A tryptophan on a helix, with a leucine and an isoleucine beside it, was the most distinctive residue of this site. It belonged to a HigB family toxin from a type II toxin-antitoxin system of Shewanella, and the binder was an antibody Fv. All structures and outcomes described here were computed by prediction, and none was measured in the laboratory.

Target sequence: MRLLGQIKLKATQECGSDIGLWIAIWIGELSFANWKETNDVLEAYPRVEQKGANVFVFPVSDSSHRIKILLSFEKGTALIQEVYKNE

Starting antibody: VH: EVQLQQSGPGLVKPSQTLSLTCAISGDFTRNNVYVWNWIRQSPSRGLEWLGRTYYNFKWYNDYAVSVKSRITINPDTSKNQFSLQLNSVTPEDTAVYYCARLEVRLLRSRTIETKPVWGQGTMVTVSS VL: QAVVTQPASVSGSPGQSITISCTGTSSEVKDYFIVSWYQQHPGKAPKLIIYEVNKRRSGISYRFSGSKSGNTASLTISGLQAEDEANYYCSSASYPGSFGGGTKVTVL

Residues are numbered sequentially along each chain, not by an antibody convention. The tryptophan, target Trp22, shared its nonpolar surface with Leu21, Ala24, Ile25 and Trp26. Polar Gln13, Glu14 and Ser17 lay to one side, and loops bearing Tyr45, Arg47 and Asp62 bordered the site. The starting antibody, which was the initial running best, bound in the model through its heavy chain, chiefly the CDR-H2 and CDR-H3 loops.

## Candidate 1: positions 54, 104 and 108

The heavy-chain substitutions were Tyr54Phe/Val104Ile/Arg108Asn. Tyr54, in CDR-H2, had rested on target Ser17 and Leu21 and hydrogen-bonded to the Ser17 backbone. In CDR-H3, Val104 had touched target Leu21 and Ile25, and Arg108 had touched Pro46.

The set was predicted to leave stability about unchanged and was not kept. Phe54 retained the packing without the hydrogen bond, Ile104 met only Ile25, and Asn108 grazed target Arg47. The tyrosine hydroxyl seemed dispensable in this pose, provided a ring remained.

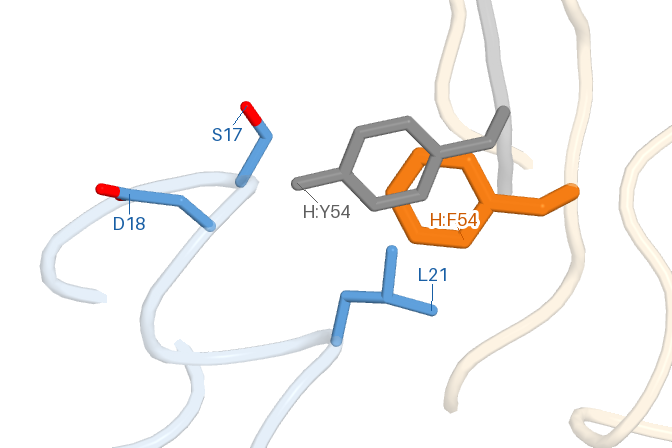
Heavy-chain Tyr54Phe is shown with target Ser17, Asp18 and Leu21, the old side chain in gray, the new one in orange and target residues in blue. The close-ups each come from a single predicted structure, whose polar contacts are dashed; some don't hold up in repeat predictions, and the text doesn't count them.

## Candidate 2: position 56

Heavy-chain Asn56Leu replaced a CDR-H2 amide that had hydrogen-bonded to the backbone of target Gly20.

It was expected neither to help nor to hurt, and the running best stood. Leu56 lay against target Gly20 and Leu21, while heavy-chain Val33 picked up Ile25. The added nonpolar contact may have roughly repaid the lost hydrogen bond.

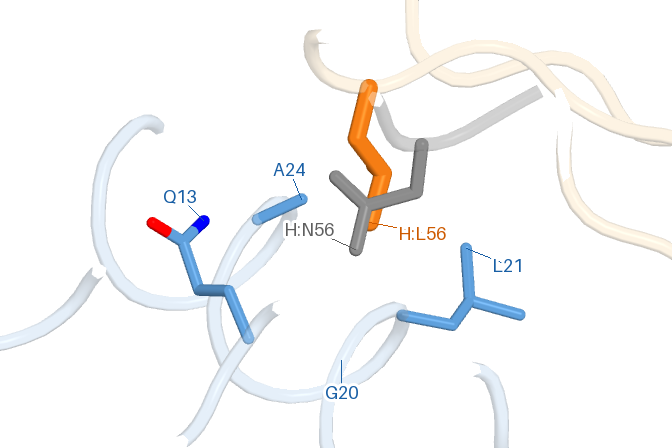
Heavy-chain Asn56Leu is shown with target Gln13, Gly20, Leu21 and Ala24.

## Candidate 3: positions 56, 106 and 109

In heavy-chain Asn56His/Leu106Val/Ser109Val, the same amide changed along with two CDR-H3 residues. Leu106 had nestled among target Trp22, Ile25, Trp26, Glu29 and Tyr45, its backbone bonded to Glu29. The backbone of Ser109 had hydrogen-bonded to Trp22.

This combination was predicted to destabilize the complex greatly, and no reliable pose emerged. Valine is shorter than leucine and might have underfilled the pocket, although the other substitutions could also have been responsible.

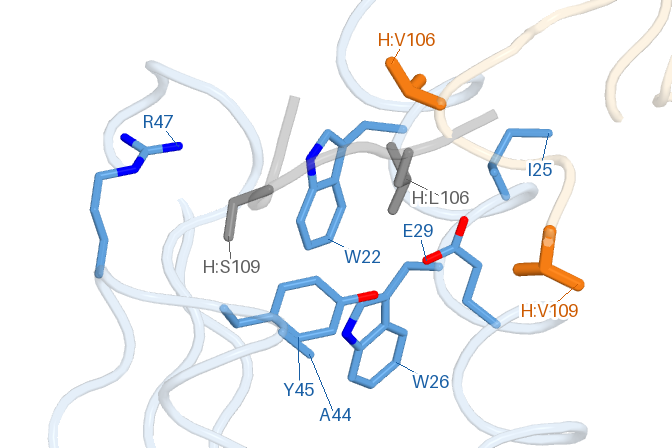
Heavy-chain Leu106Val/Ser109Val is shown with target Trp22, Ile25, Trp26, Glu29, Tyr45 and Arg47.

## Candidate 4: positions 54 and 110

Heavy-chain Tyr54Arg/Arg110Gln exchanged the ring on target Ser17 and Leu21, together with a CDR-H3 arginine that had formed a salt bridge to target Asp62.

The pair was expected to hurt badly, and the antibody could not be placed with confidence. It put a charge beside a leucine while removing one that had a partner, and either change could have been costly.

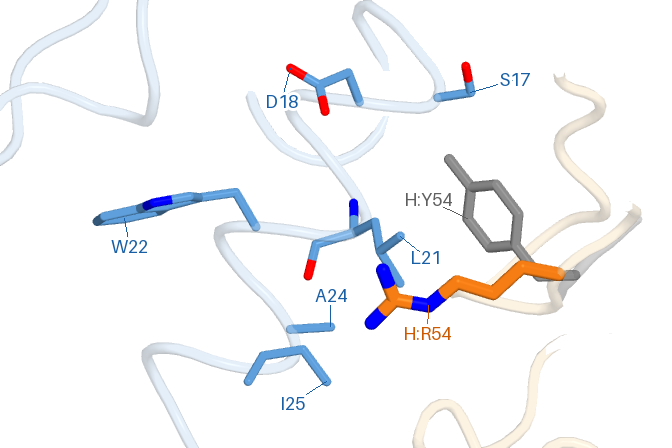
Heavy-chain Tyr54Arg is shown with target Ser17, Asp18, Leu21, Trp22, Ala24 and Ile25.

## Candidate 5: positions 56, 104 and 105

Next came heavy-chain Asn56Met/Val104Leu/Arg105Leu. Asn56 had bonded to the target Gly20 backbone, Val104 had covered Leu21 and Ile25, and Arg105 had only brushed Ile25 and Glu29.

A large destabilization was predicted. With no trustworthy pose, contacts could not explain it, but adding nonpolar side chains near a nonpolar patch was evidently not sufficient.

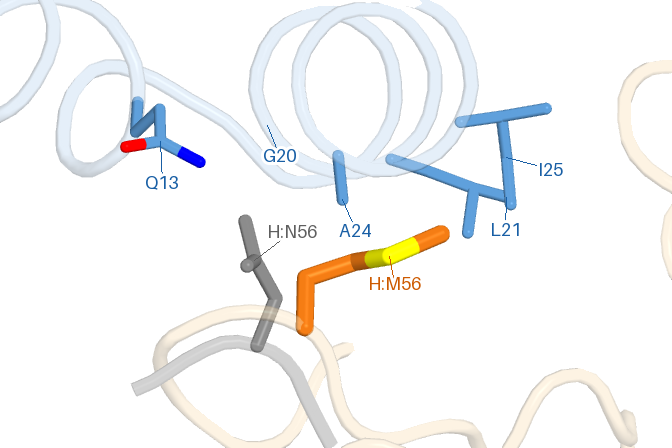
Heavy-chain Asn56Met is shown with target Gln13, Gly20, Leu21, Ala24 and Ile25.

## Candidate 6: positions 54, 57 and 109

Heavy-chain Tyr54Arg/Phe57Leu/Ser109Met altered the residue on target Ser17 and Leu21, a CDR-H2 ring that had leaned on Gln13, and the serine whose backbone had bonded to Trp22.

These were expected to hurt severely, and the binding geometry was left uncertain. Arg54, shared with candidate 4, was a reasonable suspect, though it was never tested alone.

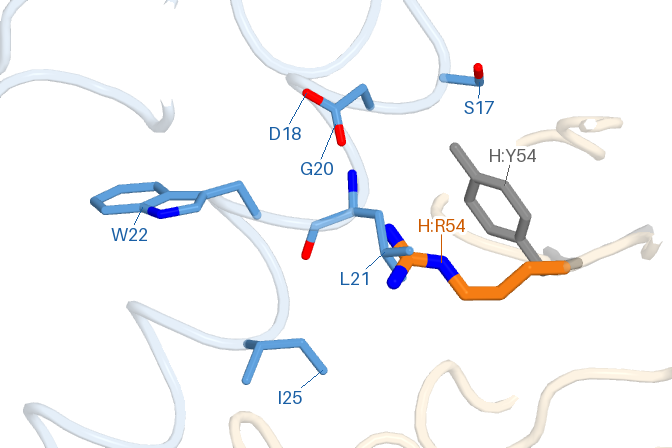
Heavy-chain Tyr54Arg is shown with target Ser17, Asp18, Gly20, Leu21, Trp22 and Ile25.

## Candidate 7: position 54

Heavy-chain Tyr54Glu put a carboxylate where the ring had lain across target Ser17 and Leu21.

On its own, this substitution was predicted to destabilize the complex strongly. No dependable pose remained. Glutamate offers no flat nonpolar face, is costly to take out of water, and might have been repelled by nearby target Asp18. Since phenylalanine had been tolerated, the ring probably mattered more than the hydroxyl.

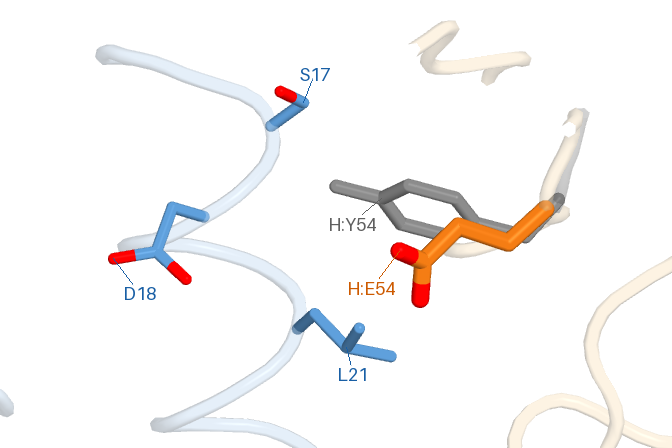
Heavy-chain Tyr54Glu is shown with target Ser17, Asp18 and Leu21.

## Candidate 8: positions 52 and 61

Heavy-chain Arg52Glu/Asn61Phe changed two CDR-H2 residues. Arg52 had just reached target Leu21, and Asn61 had made no lasting contact with the target.

The pair was expected to hurt, and its pose was unresolved. Such sparse contacts did not account for the loss. The charge reversal or the new ring may have disturbed the antibody's own loop.

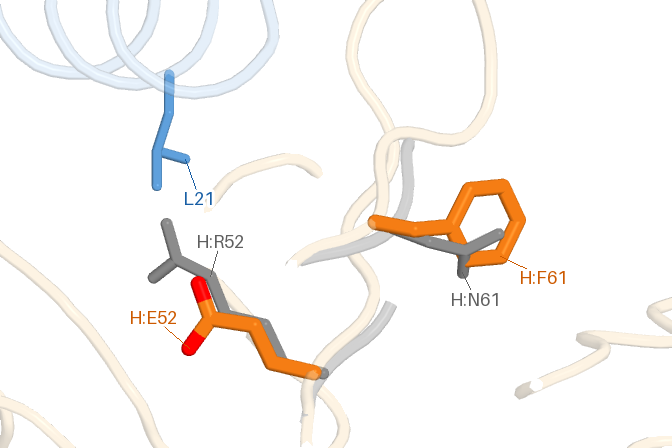
Heavy-chain Arg52Glu/Asn61Phe is shown with target Leu21.

## Candidate 9: positions 32 and 104

In heavy-chain Asn32Val/Val104Trp, the CDR-H1 asparagine had sat against target Ala24, and the valine against Leu21 and Ile25.

The prediction was a less stable complex, without a convincing placement. The double ring of tryptophan may have fitted poorly, but its effect could not be separated from that of Val32.

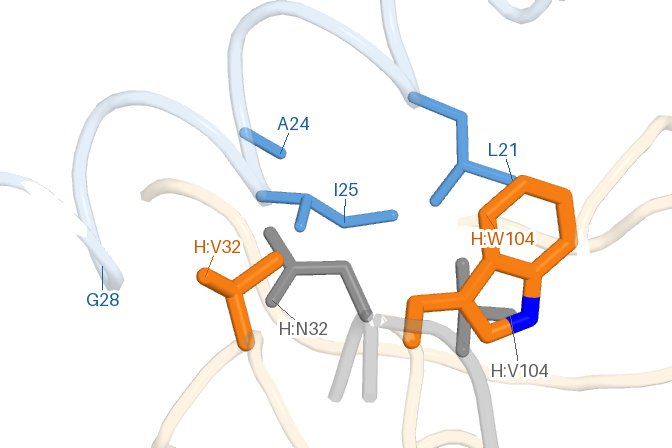
Heavy-chain Asn32Val/Val104Trp is shown with target Leu21, Ala24, Ile25 and Gly28.

## Candidate 10: positions 54, 57 and 60

Heavy-chain Tyr54Gln/Phe57His/Tyr60Gln made three CDR-H2 aromatics more polar. Tyr54 had covered target Ser17 and Leu21, Phe57 had met Gln13, and Tyr60 had lightly touched Gln13 and Glu14.

Together they were predicted to destabilize the complex markedly, and no clear pose was found. Loss of the ring at 54 would fit the earlier results, though the other two changes may have contributed.

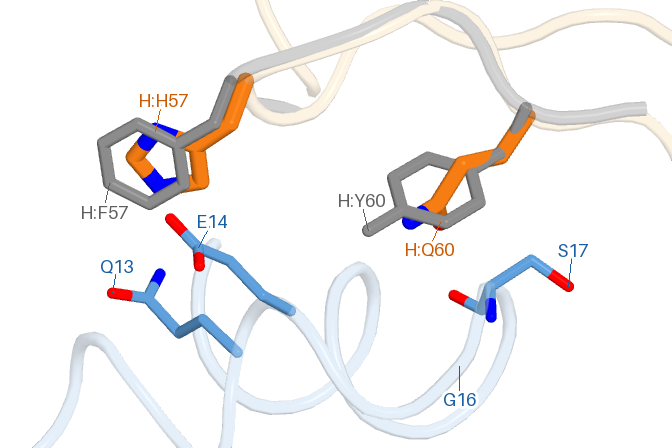
Heavy-chain Phe57His/Tyr60Gln is shown with target Gln13, Glu14, Gly16 and Ser17.

## Candidate 11: position 57

Heavy-chain Phe57Asn replaced only the ring that had leaned on target Gln13.

Little difference in stability was expected, and the substitution was not adopted. Asn57 made no persistent target contact, which suggested that this ring contributed little in the starting pose.

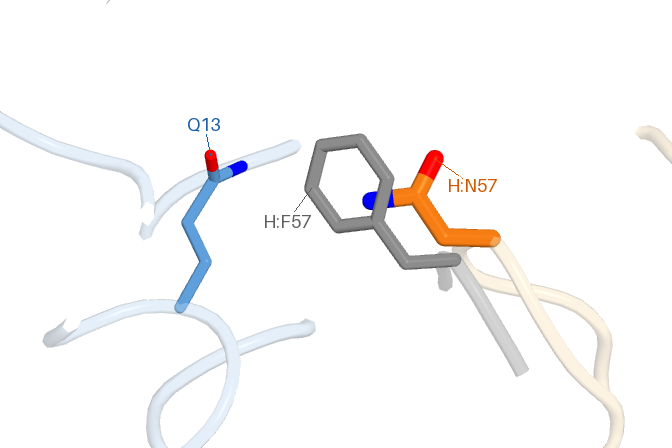
Heavy-chain Phe57Asn is shown with target Gln13.

## Candidate 12: positions 106 and 108

Heavy-chain Leu106Val/Arg108Phe shortened the leucine lodged among target Trp22, Ile25, Trp26, Glu29 and Tyr45, and replaced the arginine on Pro46.

This was expected to hurt. The pose was again doubtful, and the recurrence of Val106 from candidate 3 pointed toward a need for leucine's reach, without isolating it.

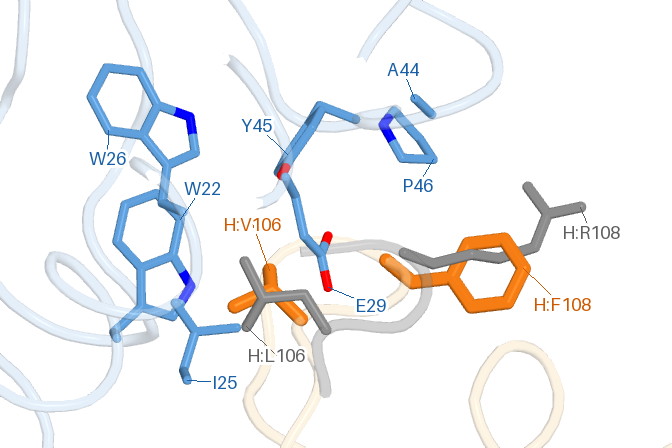
Heavy-chain Leu106Val/Arg108Phe is shown with target Trp22, Ile25, Trp26, Glu29, Tyr45 and Pro46.

## Candidate 13: positions 35, 60 and 106

Heavy-chain Val35Pro/Tyr60Phe/Leu106Tyr enlarged the residue in that same pocket. Val35, in CDR-H1, had made marginal contact with target Leu21, as had Tyr60 with Gln13 and Glu14.

The complex was predicted to be greatly destabilized, with no credible pose. Tyrosine might have overfilled the pocket, or proline might have distorted the CDR-H1 backbone.

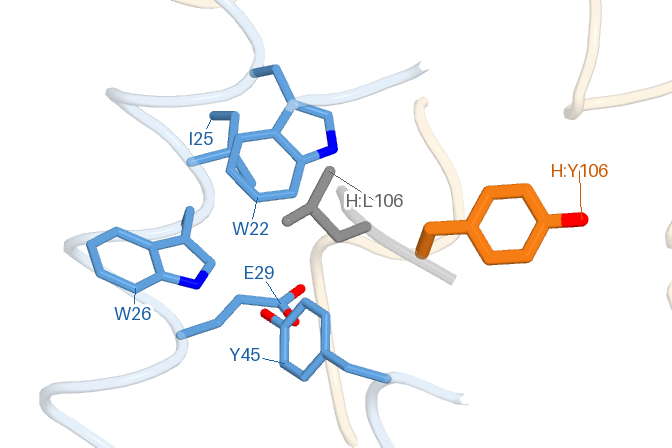
Heavy-chain Leu106Tyr is shown with target Trp22, Ile25, Trp26, Glu29 and Tyr45.

## Candidate 14: position 104

Heavy-chain Val104Tyr introduced a phenol ring where valine had touched target Leu21 and Ile25.

It was predicted to stabilize the complex greatly and became the running best. Tyr104 met the same two residues, but the antibody shifted on the target. Heavy-chain Tyr54 now hydrogen-bonded to target Gln13 and Tyr60 to Glu14, while Val33 reached Gly28. In exchange, heavy-chain Ser109 and Thr111 left target Trp22, and Arg110 lost its salt bridge.

The gain probably came from this reseating of the whole interface. Bulk alone seemed an inadequate explanation, because the candidate carrying Trp104 had been expected to hurt, albeit with a second substitution.

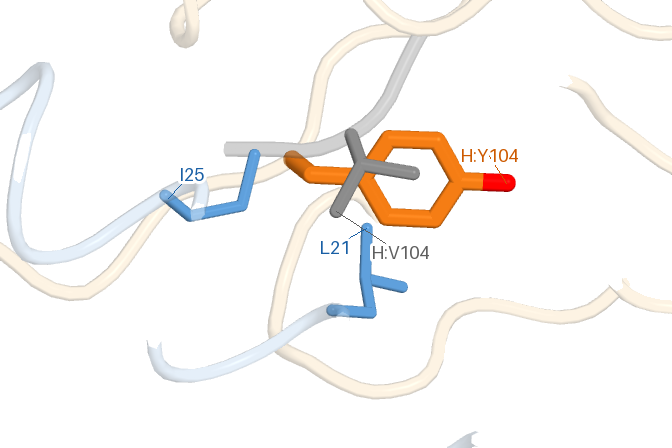
Heavy-chain Val104Tyr is shown with target Leu21 and Ile25.

## Candidate 15: positions 54, 60 and 104

Heavy-chain Tyr54Ile/Tyr60Phe/Tyr104Asn was made on the new running best. There, Tyr54 had spanned target Gly20, Leu21 and Ala24, hydrogen-bonding to Gln13 and the Leu21 backbone. Tyr60 had lain along Gln13 and Glu14, bonding to the latter, and Tyr104 had covered Leu21 and Ile25.

The substitutions were expected to hurt greatly, and no pose could be trusted. Two hydrogen-bonding hydroxyls and two rings were removed at once, so the blame could not be divided.

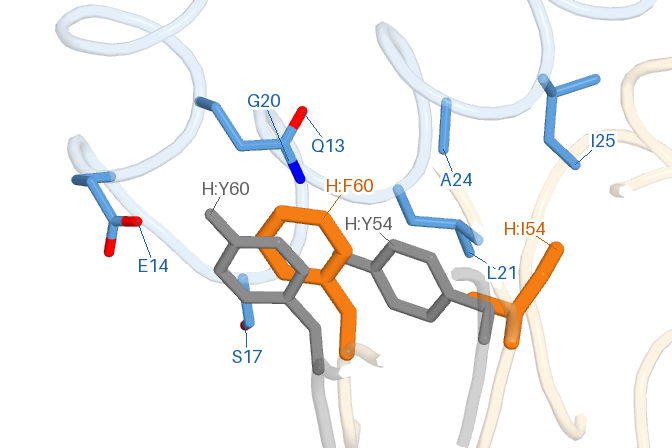
Heavy-chain Tyr54Ile/Tyr60Phe is shown with target Gln13, Glu14, Gly20, Leu21 and Ala24.

## Candidate 16: positions 33, 109 and 111

Heavy-chain Val33Met/Ser109Asn/Thr111Pro involved CDR-H1 and CDR-H3. In the running best, Val33 had touched target Gly28 and Phe32, Ser109 had lacked a regular partner, and Thr111 had hydrogen-bonded to the Phe32 backbone.

The trio was predicted to stabilize the complex and was carried forward. Met33 kept the valine's contacts, and Pro111 settled on target Ile25. Asn109 lay against target Trp22 and Arg47, bonding through its backbone to Trp22 and also to the backbones of Pro59 and Ser61. An amide can both donate and accept hydrogen bonds, which suits exposed backbone.

Heavy-chain Arg110 regained target Asp62, Asn32 reached Ile27, and Phe57 met Gln13. Heavy-chain Arg52 and Tyr104 lost target Leu21, and Leu107 lost a backbone bond to Glu29. A better-anchored CDR-H3 was a plausible reason for the gain, but no single substitution could be credited.

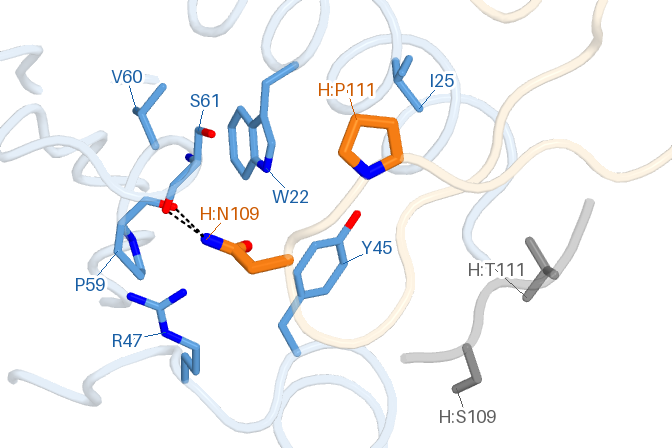
Heavy-chain Ser109Asn/Thr111Pro is shown with target Trp22, Ile25, Arg47, Pro59 and Ser61.

## Candidate 17: positions 52, 104 and 105

Heavy-chain Arg52Phe/Tyr104Asn/Arg105Ser replaced the tyrosine on target Ile25 and two arginines. Arg52 had skimmed target Leu21, and Arg105 had skimmed Ile25 and Glu29.

Severe destabilization was predicted, and the pose became indeterminate. As in candidate 15, a small polar residue at 104 probably served the nonpolar helix face poorly, though the arginines may have mattered too.

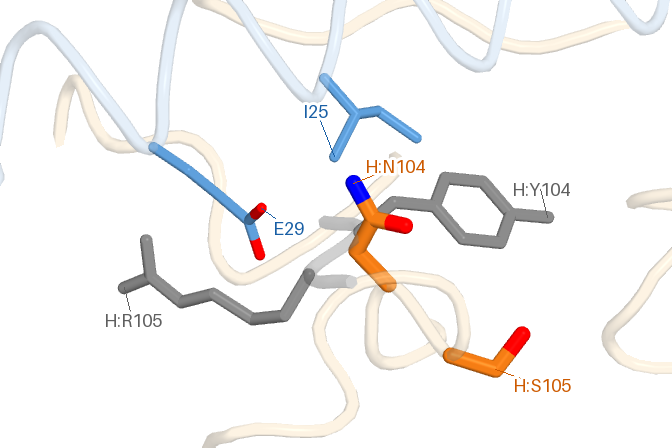
Heavy-chain Tyr104Asn/Arg105Ser is shown with target Ile25 and Glu29.

## Candidate 18: positions 108 and 113

Heavy-chain Arg108Asn/Glu113Ile removed two CDR-H3 charges, neither of which had held a consistent target contact in the running best.

The pair was expected to help and was retained. Asn108 only grazed target Arg47, Ile113 stayed clear of the target, and heavy-chain Arg52 returned to Leu21. These contacts did little to explain the gain. Less repulsion near Arg47 was conceivable, but Arg108Asn had also been part of candidate 1, which was neutral in the earlier pose.

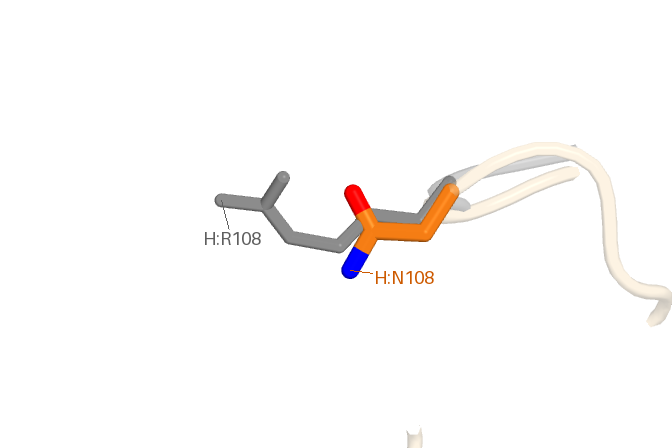
Heavy-chain Arg108Asn is shown, with no target residue near enough to be drawn.

## The overall best and what the target favored

Candidate 18 was the overall best, carrying heavy-chain Val33Met/Val104Tyr/Arg108Asn/Ser109Asn/Thr111Pro/Glu113Ile. It was predicted to form a far more stable complex than the starting antibody, with a confidently modelled interface.

Final antibody: VH: EVQLQQSGPGLVKPSQTLSLTCAISGDFTRNNMYVWNWIRQSPSRGLEWLGRTYYNFKWYNDYAVSVKSRITINPDTSKNQFSLQLNSVTPEDTAVYYCARLEYRLLNNRPIITKPVWGQGTMVTVSS VL: QAVVTQPASVSGSPGQSITISCTGTSSEVKDYFIVSWYQQHPGKAPKLIIYEVNKRRSGISYRFSGSKSGNTASLTISGLQAEDEANYYCSSASYPGSFGGGTKVTVL

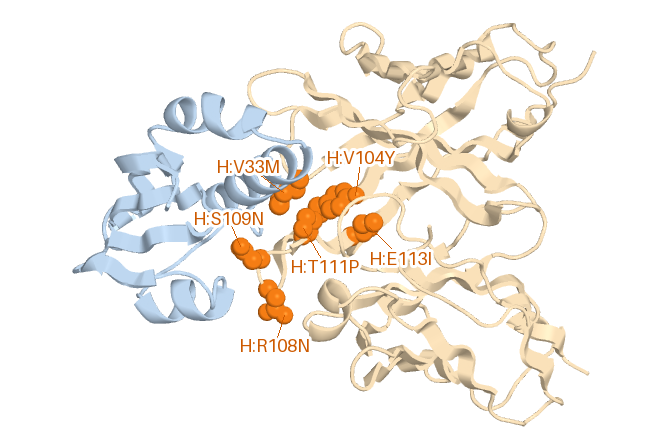
The whole final complex is shown with the target in pale blue, the antibody in pale orange and the side chains that differ from the start as orange spheres.

The predictions favored shaped, mostly nonpolar cover for the target helix. Heavy-chain Tyr104 on target Ile25 had the clearest support, followed by an aromatic ring at heavy-chain 54 over Gly20, Leu21 and Ala24. Heavy-chain Leu106 occupied the pocket by target Trp22, Trp26 and Tyr45, and no candidate that replaced it fared well. Heavy-chain Met33 extended the cover to target Phe32, and the unchanged light-chain Tyr95 met Asp18 and Leu21.

Around this core, the predictions favored matched polar partners. Heavy-chain Tyr54 and Asn56 hydrogen-bonded to target Gln13, Tyr60 and Lys58 engaged Glu14, Asn109 bridged Trp22 and the backbone at Pro59 and Ser61, and Arg110 paired with Asp62. Heavy-chain 56 and 57 tolerated single substitutions in the starting pose, but that freedom may not extend to the final one, where Phe57 reached from target Gln6 to Ile27.

The predictions argued most directly against glutamate at heavy-chain 54. On evidence from combined substitutions only, they also disfavored other nonaromatic residues there, asparagine at 104, and a smaller or larger side chain in place of Leu106.